The target was glutathione transferase from Alternaria.

Target sequence: MGLVIHHLQRSQSERIVWLCEELGIDYELKIYQRECGSLGAPSNLKAIHPTGTTPVIHDGEITISESGAIMDYILGRYGNGALTAPSNASNFSDYVFWYHWGIATFQSTTMTLIYVRKAGVEETHPVLQALNQKITDALEMMDRRLIQCPWLAGDEFTAADVYAVFIVTTMRLFTPFPLSGYSGIKRWLKSIGQRPAYERMIEKAEQGENRGQVPVFCDEAPRPMISY

Starting minibinder: GDRKALKELIAEANAFANSGESSVLHKILLDHLFKVIKKIEDAIDGKSGLSDKERKKEIKRLIKRGQQVVKTMRELQNEPLL

Modelled complex:
Amino acid sequence: MGLVIHHLQRSQSERIVWLCEELGIDYELKIYQRECGSLGAPSNLKAIHPTGTTPVIHDGEITISESGAIMDYILGRYGNGALTAPSNASNFSDYVFWYHWGIATFQSTTMTLIYVRKAGVEETHPVLQALNQKITDALEMMDRRLIQCPWLAGDEFTAADVYAVFIVTTMRLFTPFPLSGYSGIKRWLKSIGQRPAYERMIEKAEQGENRGQVPVFCDEAPRPMISY
Amino acid sequence: GDRKALKELIAEANAFANSGESSVLHKILLDHLFKVIKKIEDAIDGKSGLSDKERKKEIKRLIKRGQQVVKTMRELQNEPLL
Repeated sequence: MGLVIHHLQRSQSERIVWLCEELGIDYELKIYQRECGSLGAPSNLKAIHPTGTTPVIHDGEITISESGAIMDYILGRYGNGALTAPSNASNFSDYVFWYHWGIATFQSTTMTLIYVRKAGVEETHPVLQALNQKITDALEMMDRRLIQCPWLAGDEFTAADVYAVFIVTTMRLFTPFPLSGYSGIKRWLKSIGQRPAYERMIEKAEQGENRGQVPVFCDEAPRPMISY
Repeated sequence: GDRKALKELIAEANAFANSGESSVLHKILLDHLFKVIKKIEDAIDGKSGLSDKERKKEIKRLIKRGQQVVKTMRELQNEPLL
């Protein structure tokens, strides 16, 4: 197998490493450190694809960026139907919704907060108050789902879960929020932390002093990685 | 001085406005930059209600804030964090 994952430590590319561990497929892992000071991706990683972003993979001559595109590519090319809901399944609409909602709604809000804070906008500003309310609303909706179902797409663990976990774990190092009071989310994360593939992903993807920072399952909002 | 820094912030803000970027984050940051610019203009024009000493300190603080916004908008274009 010619699959190469370019992983930036403490970043959303952990999803891709975790997906491959869950599927039991072979891959080569190339690990990149964040730049000192800026905490951004190094130039050699950014040069791999015109987007200049992570995640990014090779599969032979193919180079793909975008978390969702990479997830769909791996699931479709190598997954043999694993971790997905087929189009005729009773949970297909739930699978499709939860597979996309996290990055389109929740993660986009947390990313917006990072840059608004980096720009020096005060916490009392109405835009920051509105963005923090959107995070609370997202946590409440996700929690209600996970009180009702063991996994986001229903009774079975799917790629919808693989896609979402980063947003309520490692992402908290960039946009801190507490998990206190979200019993559905916390039970779900406990189940995820007990999965051997998740443990292997953390062990392979995060090394050195980063291992003490992940997984980010703590109740309290963690101290942010980014200085404002 | 201060008027030169203000002119540079206005030029940057106009460049961002004309970039064709339409993301929600871009719009939020650009709106904030224009608001900071307006506050600098008001302080220079004596419309802030501050003493002369306080006004000069506020102008320097606001210029630094505007420069911080510009830096962040450039970083967003070139240095994604996730």

Nothing was measured at the bench; all structures and effects on binding are a model's predictions.

## Trial 1: L25Y

With L25Y, in the binder's second helix, predicted affinity decreased. The leucine had rested against target T112 and Y115, whereas the tyrosine variant could not be placed reliably on the target. A larger, rigid ring may not fit this helical surface. The starting design remained the current lead.

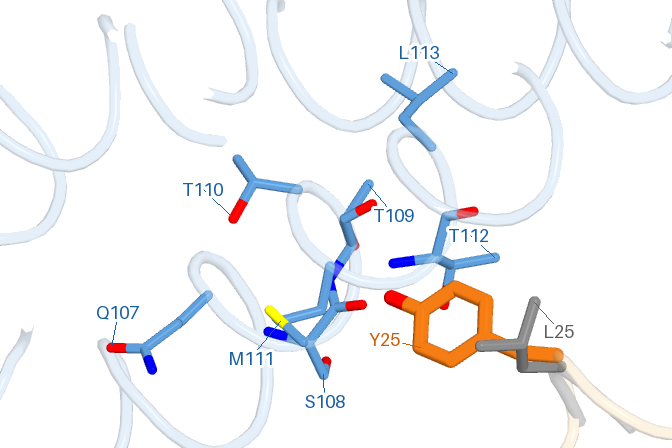
L25Y overlaid on the earlier design's pose near target M111 and T112, with the old side chain gray, the new one orange and target residues blue. Dashes in these pictures mark polar contacts in a single prediction; the text counts only contacts that most of the models share.

## Trial 2: L76A

L76A, in the binder's third helix, made the modelled interaction much stronger. Alanine touched target Y115, as leucine had. Elsewhere, binder L82 gained contact with target Q107, and binder N78 lost a backbone hydrogen bond to target K46. These changes do not readily explain so large a gain, though a smaller side chain might relieve crowding beside the tyrosine. The mutation was carried forward.

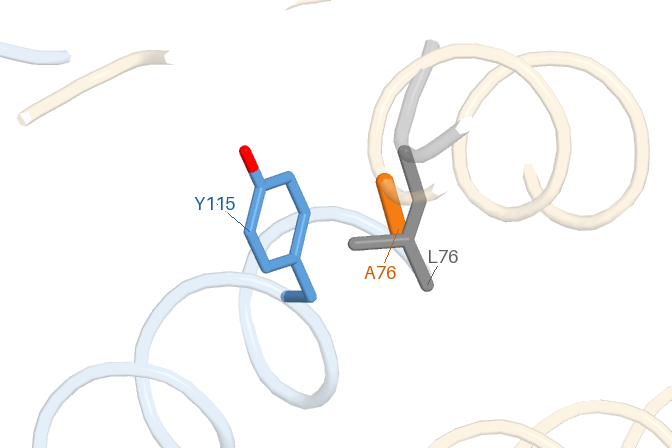
L76A beside target Y115.

## Trial 3: Q68D, A76M, L82M

Combining Q68D and A76M in the third helix with L82M at the binder's tail end sharply decreased predicted affinity. In the current lead, Q68 hydrogen-bonded to the backbone of target K118, A76 met target Y115, and L82 lay against a hydrophobic patch formed by target M111, F166, M171 and F174. No dependable bound structure emerged, and no single mutation could be blamed, although aspartate lacks glutamine's hydrogen-bond donor and methionine restores bulk at position 76.

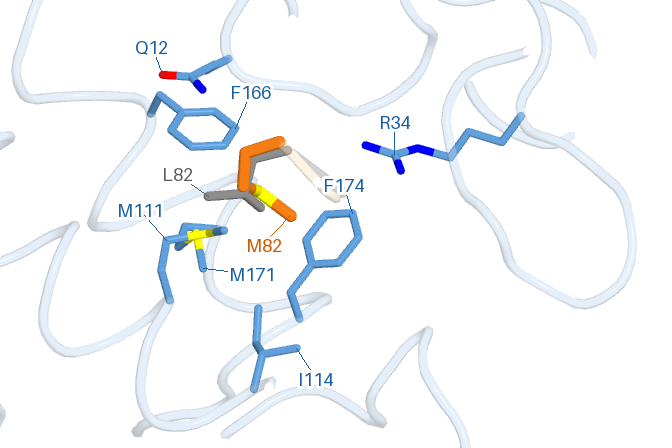
L82M among target Q12, M111, F166, M171 and F174.

## Trial 4: L82Q

The tail mutation L82Q was inferior to the current lead by the score. Glutamine preserved the main-chain hydrogen bond with target Q12 and the contact with M111, but lost target Q107, F166, M171 and F174. Reduced hydrophobic contact may have mattered in this particular design, without making leucine a general requirement.

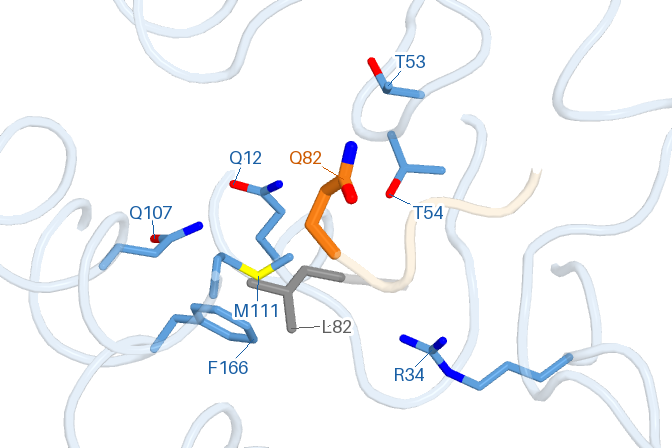
L82Q with target Q12, Q107, M111 and F166.

## Trial 5: H32S

H32S, in the second helix, was expected to reduce affinity greatly. Histidine had leaned on V121 in a target loop, and with serine the binder's placement became uncertain. Serine was probably too short to cover that valine. The current lead stayed unchanged.

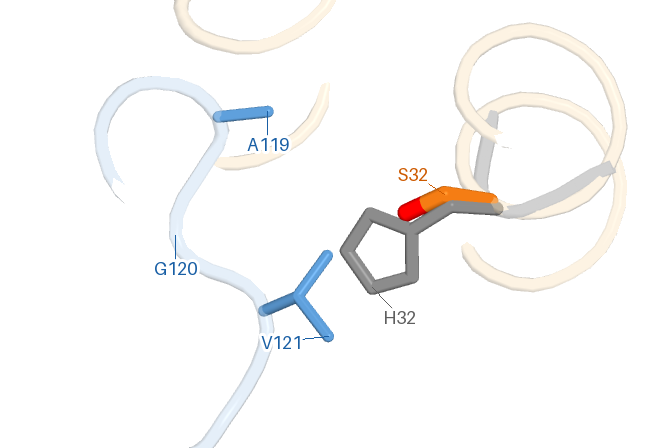
H32S superimposed on the earlier design's pose, near target A119, G120 and V121.

## Trial 6: L25Q, T72L, A76L

When L25Q in the second helix joined T72L and A76L in the third, the modelled interaction got much weaker. The replaced residues had all touched target Y115, and binder T72 had also hydrogen-bonded to the backbone of target K118. The variant gave no trustworthy complex. Added polarity at 25, the missing hydroxyl at 72 and renewed bulk at 76 were all plausible causes that this trial could not separate.

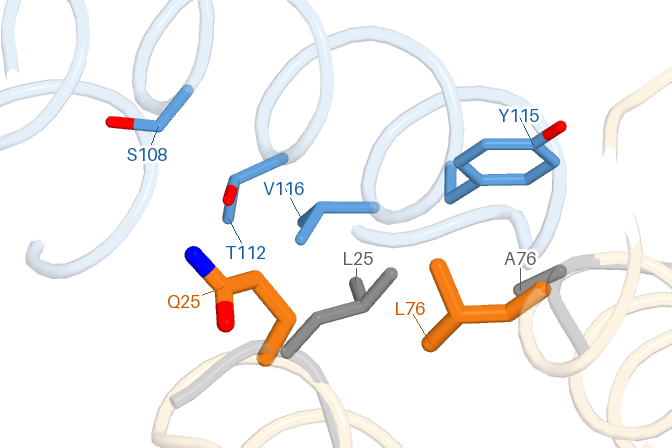
L25Q and A76L laid onto the earlier design's pose, with target T112, Y115 and V116.

## Trial 7: K7A, H32Y, S51P

Together, K7A, H32Y and S51P increased predicted affinity. Binder positions 7, in the first helix, and 51, in a loop, had no lasting contact with the target before or after. Tyrosine at 32 retained target V121, reached H125 and hydrogen-bonded to E122, while binder L82 lost target F166. The longer aromatic side chain seemed the likeliest contributor, but was not isolated here. All three mutations entered the current lead.

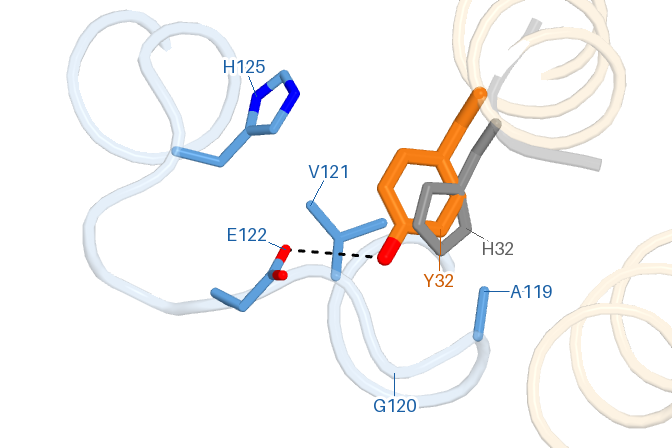
H32Y next to target V121, E122 and H125.

## Trial 8: K35E

K35E, about a helical turn from binder Y32, was expected to enhance affinity. Lysine had made no persistent contact, whereas glutamate formed a hydrogen bond to target H125. A carboxylate is a good acceptor for a histidine ring's NH, which probably helped secure this loop. The mutation was kept.

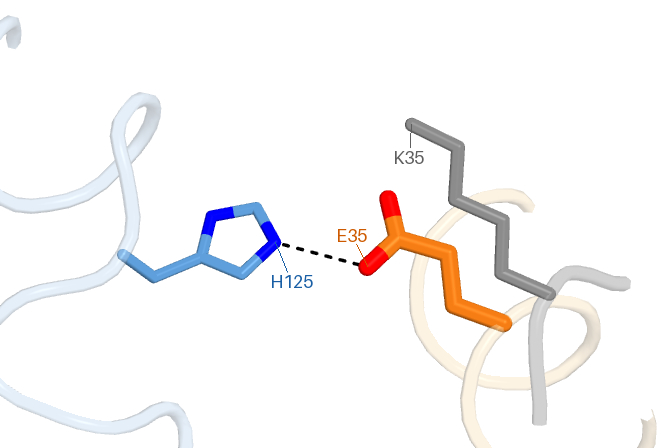
K35E and target H125.

## Trial 9: Y32H

The reversion Y32H made the modelled interaction weaker. Histidine touched only target V121, giving up tyrosine's contacts with E122 and H125, including the hydrogen bond to E122. Binder L82 also lost its backbone bond to target Q12. A hydrogen bond from binder T72 to the target K118 backbone and a salt bridge from binder E79 to target K46 appeared but did not compensate. This single mutation showed that Y32 contributed in its own right, probably by spanning more of the loop, and tyrosine stayed.

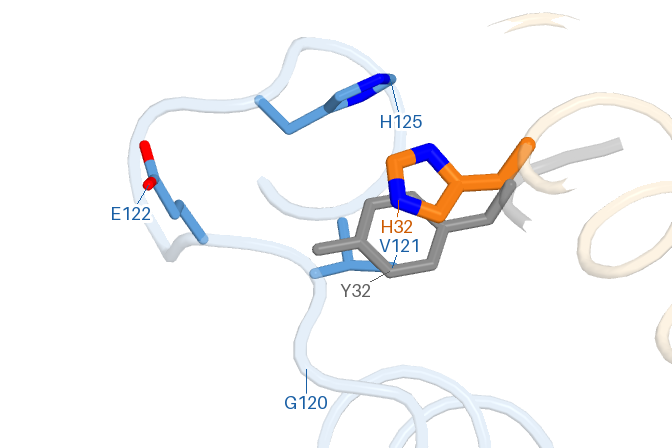
Y32H alongside target G120, V121, E122 and H125.

## Trial 10: K57A, V69S, L82F

A variant with K57A and V69S in the third helix and L82F in the tail was inferior by the score. Position 57 still had no stable target contact, and serine 69, like valine, only grazed target A119. Phenylalanine kept the hydrophobic patch and touched target S11 and Q12, but the backbone hydrogen bonds to Q12 and T54 disappeared. Binder Y32 also lost its bond to target E122, although binder T72 and E79 gained polar contacts. The decline could not be assigned to one mutation.

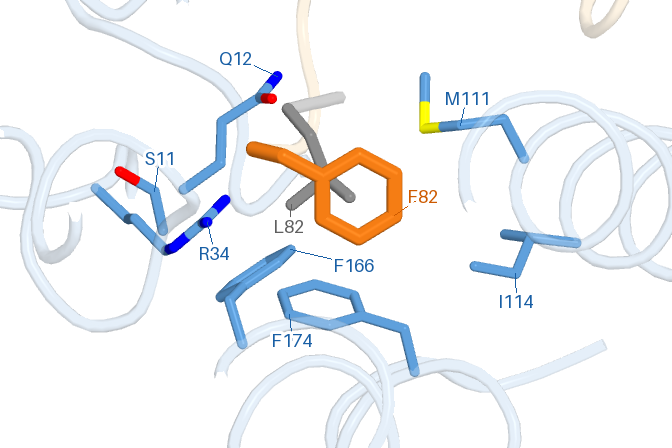
L82F surrounded by target S11, Q12, M111, F166 and F174.

## Trial 11: L82Q

Repeated on the current lead, L82Q left predicted affinity about the same. Glutamine lay against target T53 and T54, giving up the hydrophobic patch and the backbone hydrogen bonds to Q12 and T54. The patch therefore seemed dispensable here, and the contacts did not explain the difference from trial 4. Leucine was retained.

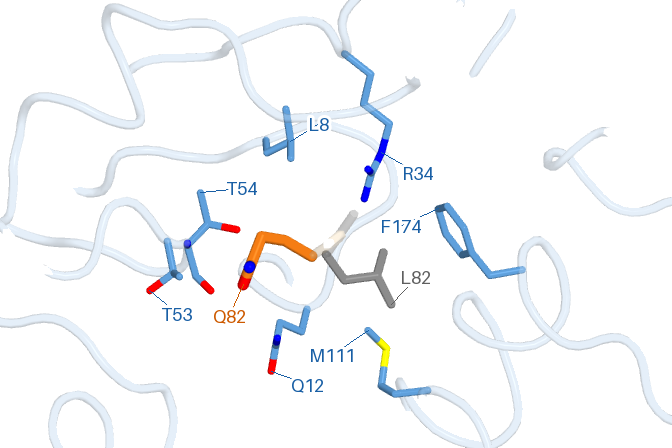
L82Q near target Q12, T53, T54 and M111.

## Trial 12: R65K, M73F, L82I

R65K and M73F in the third helix, with L82I, were about level with the current lead by the score. Lysine preserved arginine's salt bridge to target E122 and its hydrogen bond to the G120 backbone, suggesting that either cation could serve. Neither residue at 73 engaged the target steadily. Isoleucine covered the hydrophobic patch and added target Q107, keeping a backbone bond to Q12 but not T54. None of these mutations was adopted.

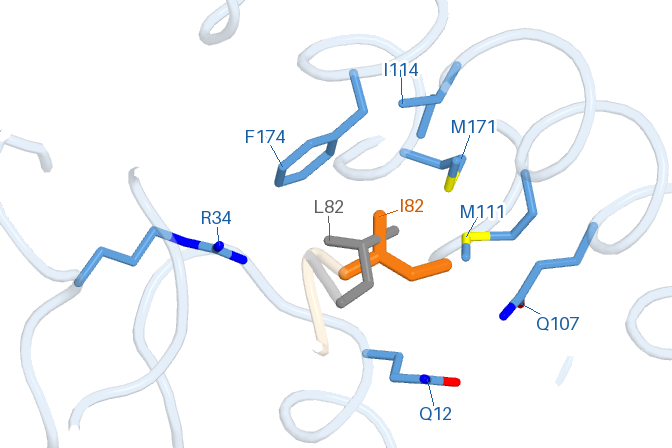
L82I with target Q12, Q107, M111, M171 and F174.

## Trial 13: K39R, V69T, L82F

With K39R in the second helix, plus V69T and L82F, the modelled interaction stayed about as strong. Arginine turned a marginal contact with target E122 into a salt bridge, and threonine hydrogen-bonded to the backbone of target A119. Phenylalanine again kept the hydrophobic patch while losing the backbone bonds to target Q12 and T54. The effects may have cancelled or each been small, and the current lead stood.

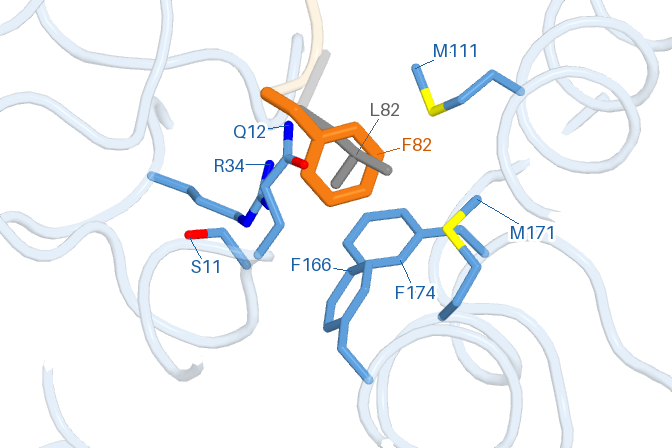
L82F amid target S11, Q12, M111, F166, M171 and F174.

## Trial 14: V69I

V69I, in the third helix, decreased predicted affinity. Both side chains merely brushed target A119, and binder E79 gained a salt bridge to target K46, so the contacts did not account for the loss. Valine was kept.

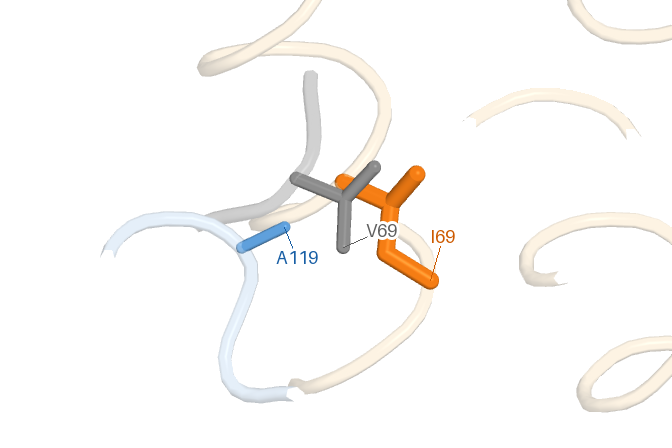
V69I opposite target A119.

## Trial 15: L82G

L82G was expected to leave affinity essentially unchanged. Glycine kept only the backbone hydrogen bond to target T54, losing the bond to Q12 and all contact with the hydrophobic patch. As in trial 11, the terminal side chain appeared to add little to this design despite its extensive contacts. The mutation was not carried forward.

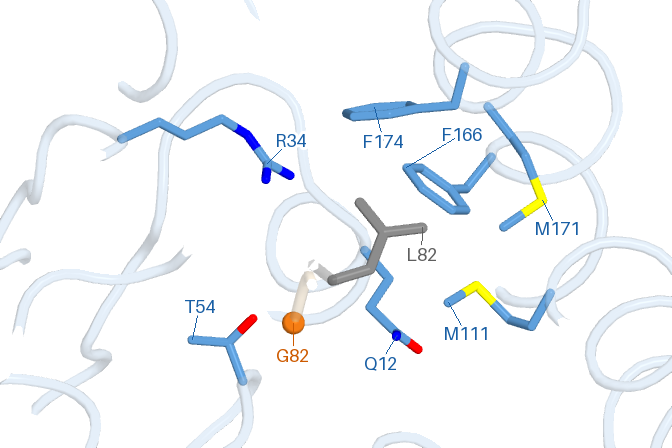
L82G with target Q12, T54, M111, F166 and F174.

## Trial 16: L81W

L81W, at the neighbouring tail position, made no appreciable difference to predicted affinity. Tryptophan kept the backbone hydrogen bond to target R34 and the contact with I226, but exchanged target Y115 and F174 for I114 and K118. Binder P80 also reached target K46. The tail may have been flexible enough to accommodate the ring without net benefit, and leucine remained.

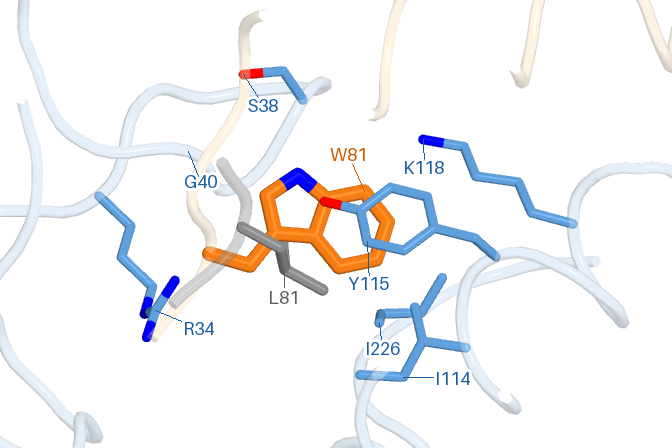
L81W near target R34, I114, Y115, K118 and I226.

## Final design

The best design came from trial 8 and carried K7A, H32Y, K35E, S51P and L76A. It was far superior to the start by the score, and its interface was predicted with confidence.

Final sequence: GDRKALAELIAEANAFANSGESSVLHKILLDYLFEVIKKIEDAIDGKSGLPDKERKKEIKRLIKRGQQVVKTMREAQNEPLL

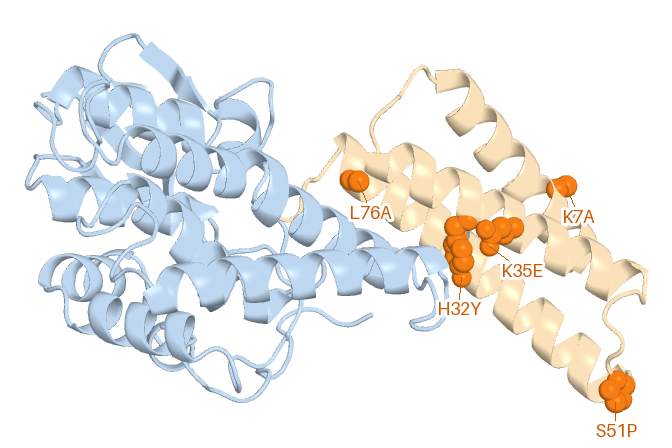
The whole final complex, with the target pale blue, the binder pale orange and side chains that differ from the start as orange spheres.

## What the predictions favor

The predictions favor a binder whose second and third helices cover the target from T112 to V127. Beside target Y115, they prefer leucine over tyrosine at binder position 25 and a small alanine at 76. Along the target loop containing V121, E122 and H125, they favor tyrosine at 32 and a hydrogen-bond acceptor, glutamate, at 35.

In the modelled complex, binder I28 and L29 supply hydrophobic contact, a cation at 65 pairs with target E122, and binder Q68, T72 and E75 gather around target K118. None of these was mutated alone, so their individual importance is uncertain. The tail touches much of the target but is more forgiving, tolerating tryptophan at 81 and glycine or glutamine at 82 in the final design, although glutamine was unfavorable in an earlier one.

The predictions argue against shortening residue 32, adding bulk at 76, or enlarging valine 69 to isoleucine. They also caution against judging a variant by its contacts alone, since new hydrogen bonds and salt bridges often appeared with no gain in predicted affinity.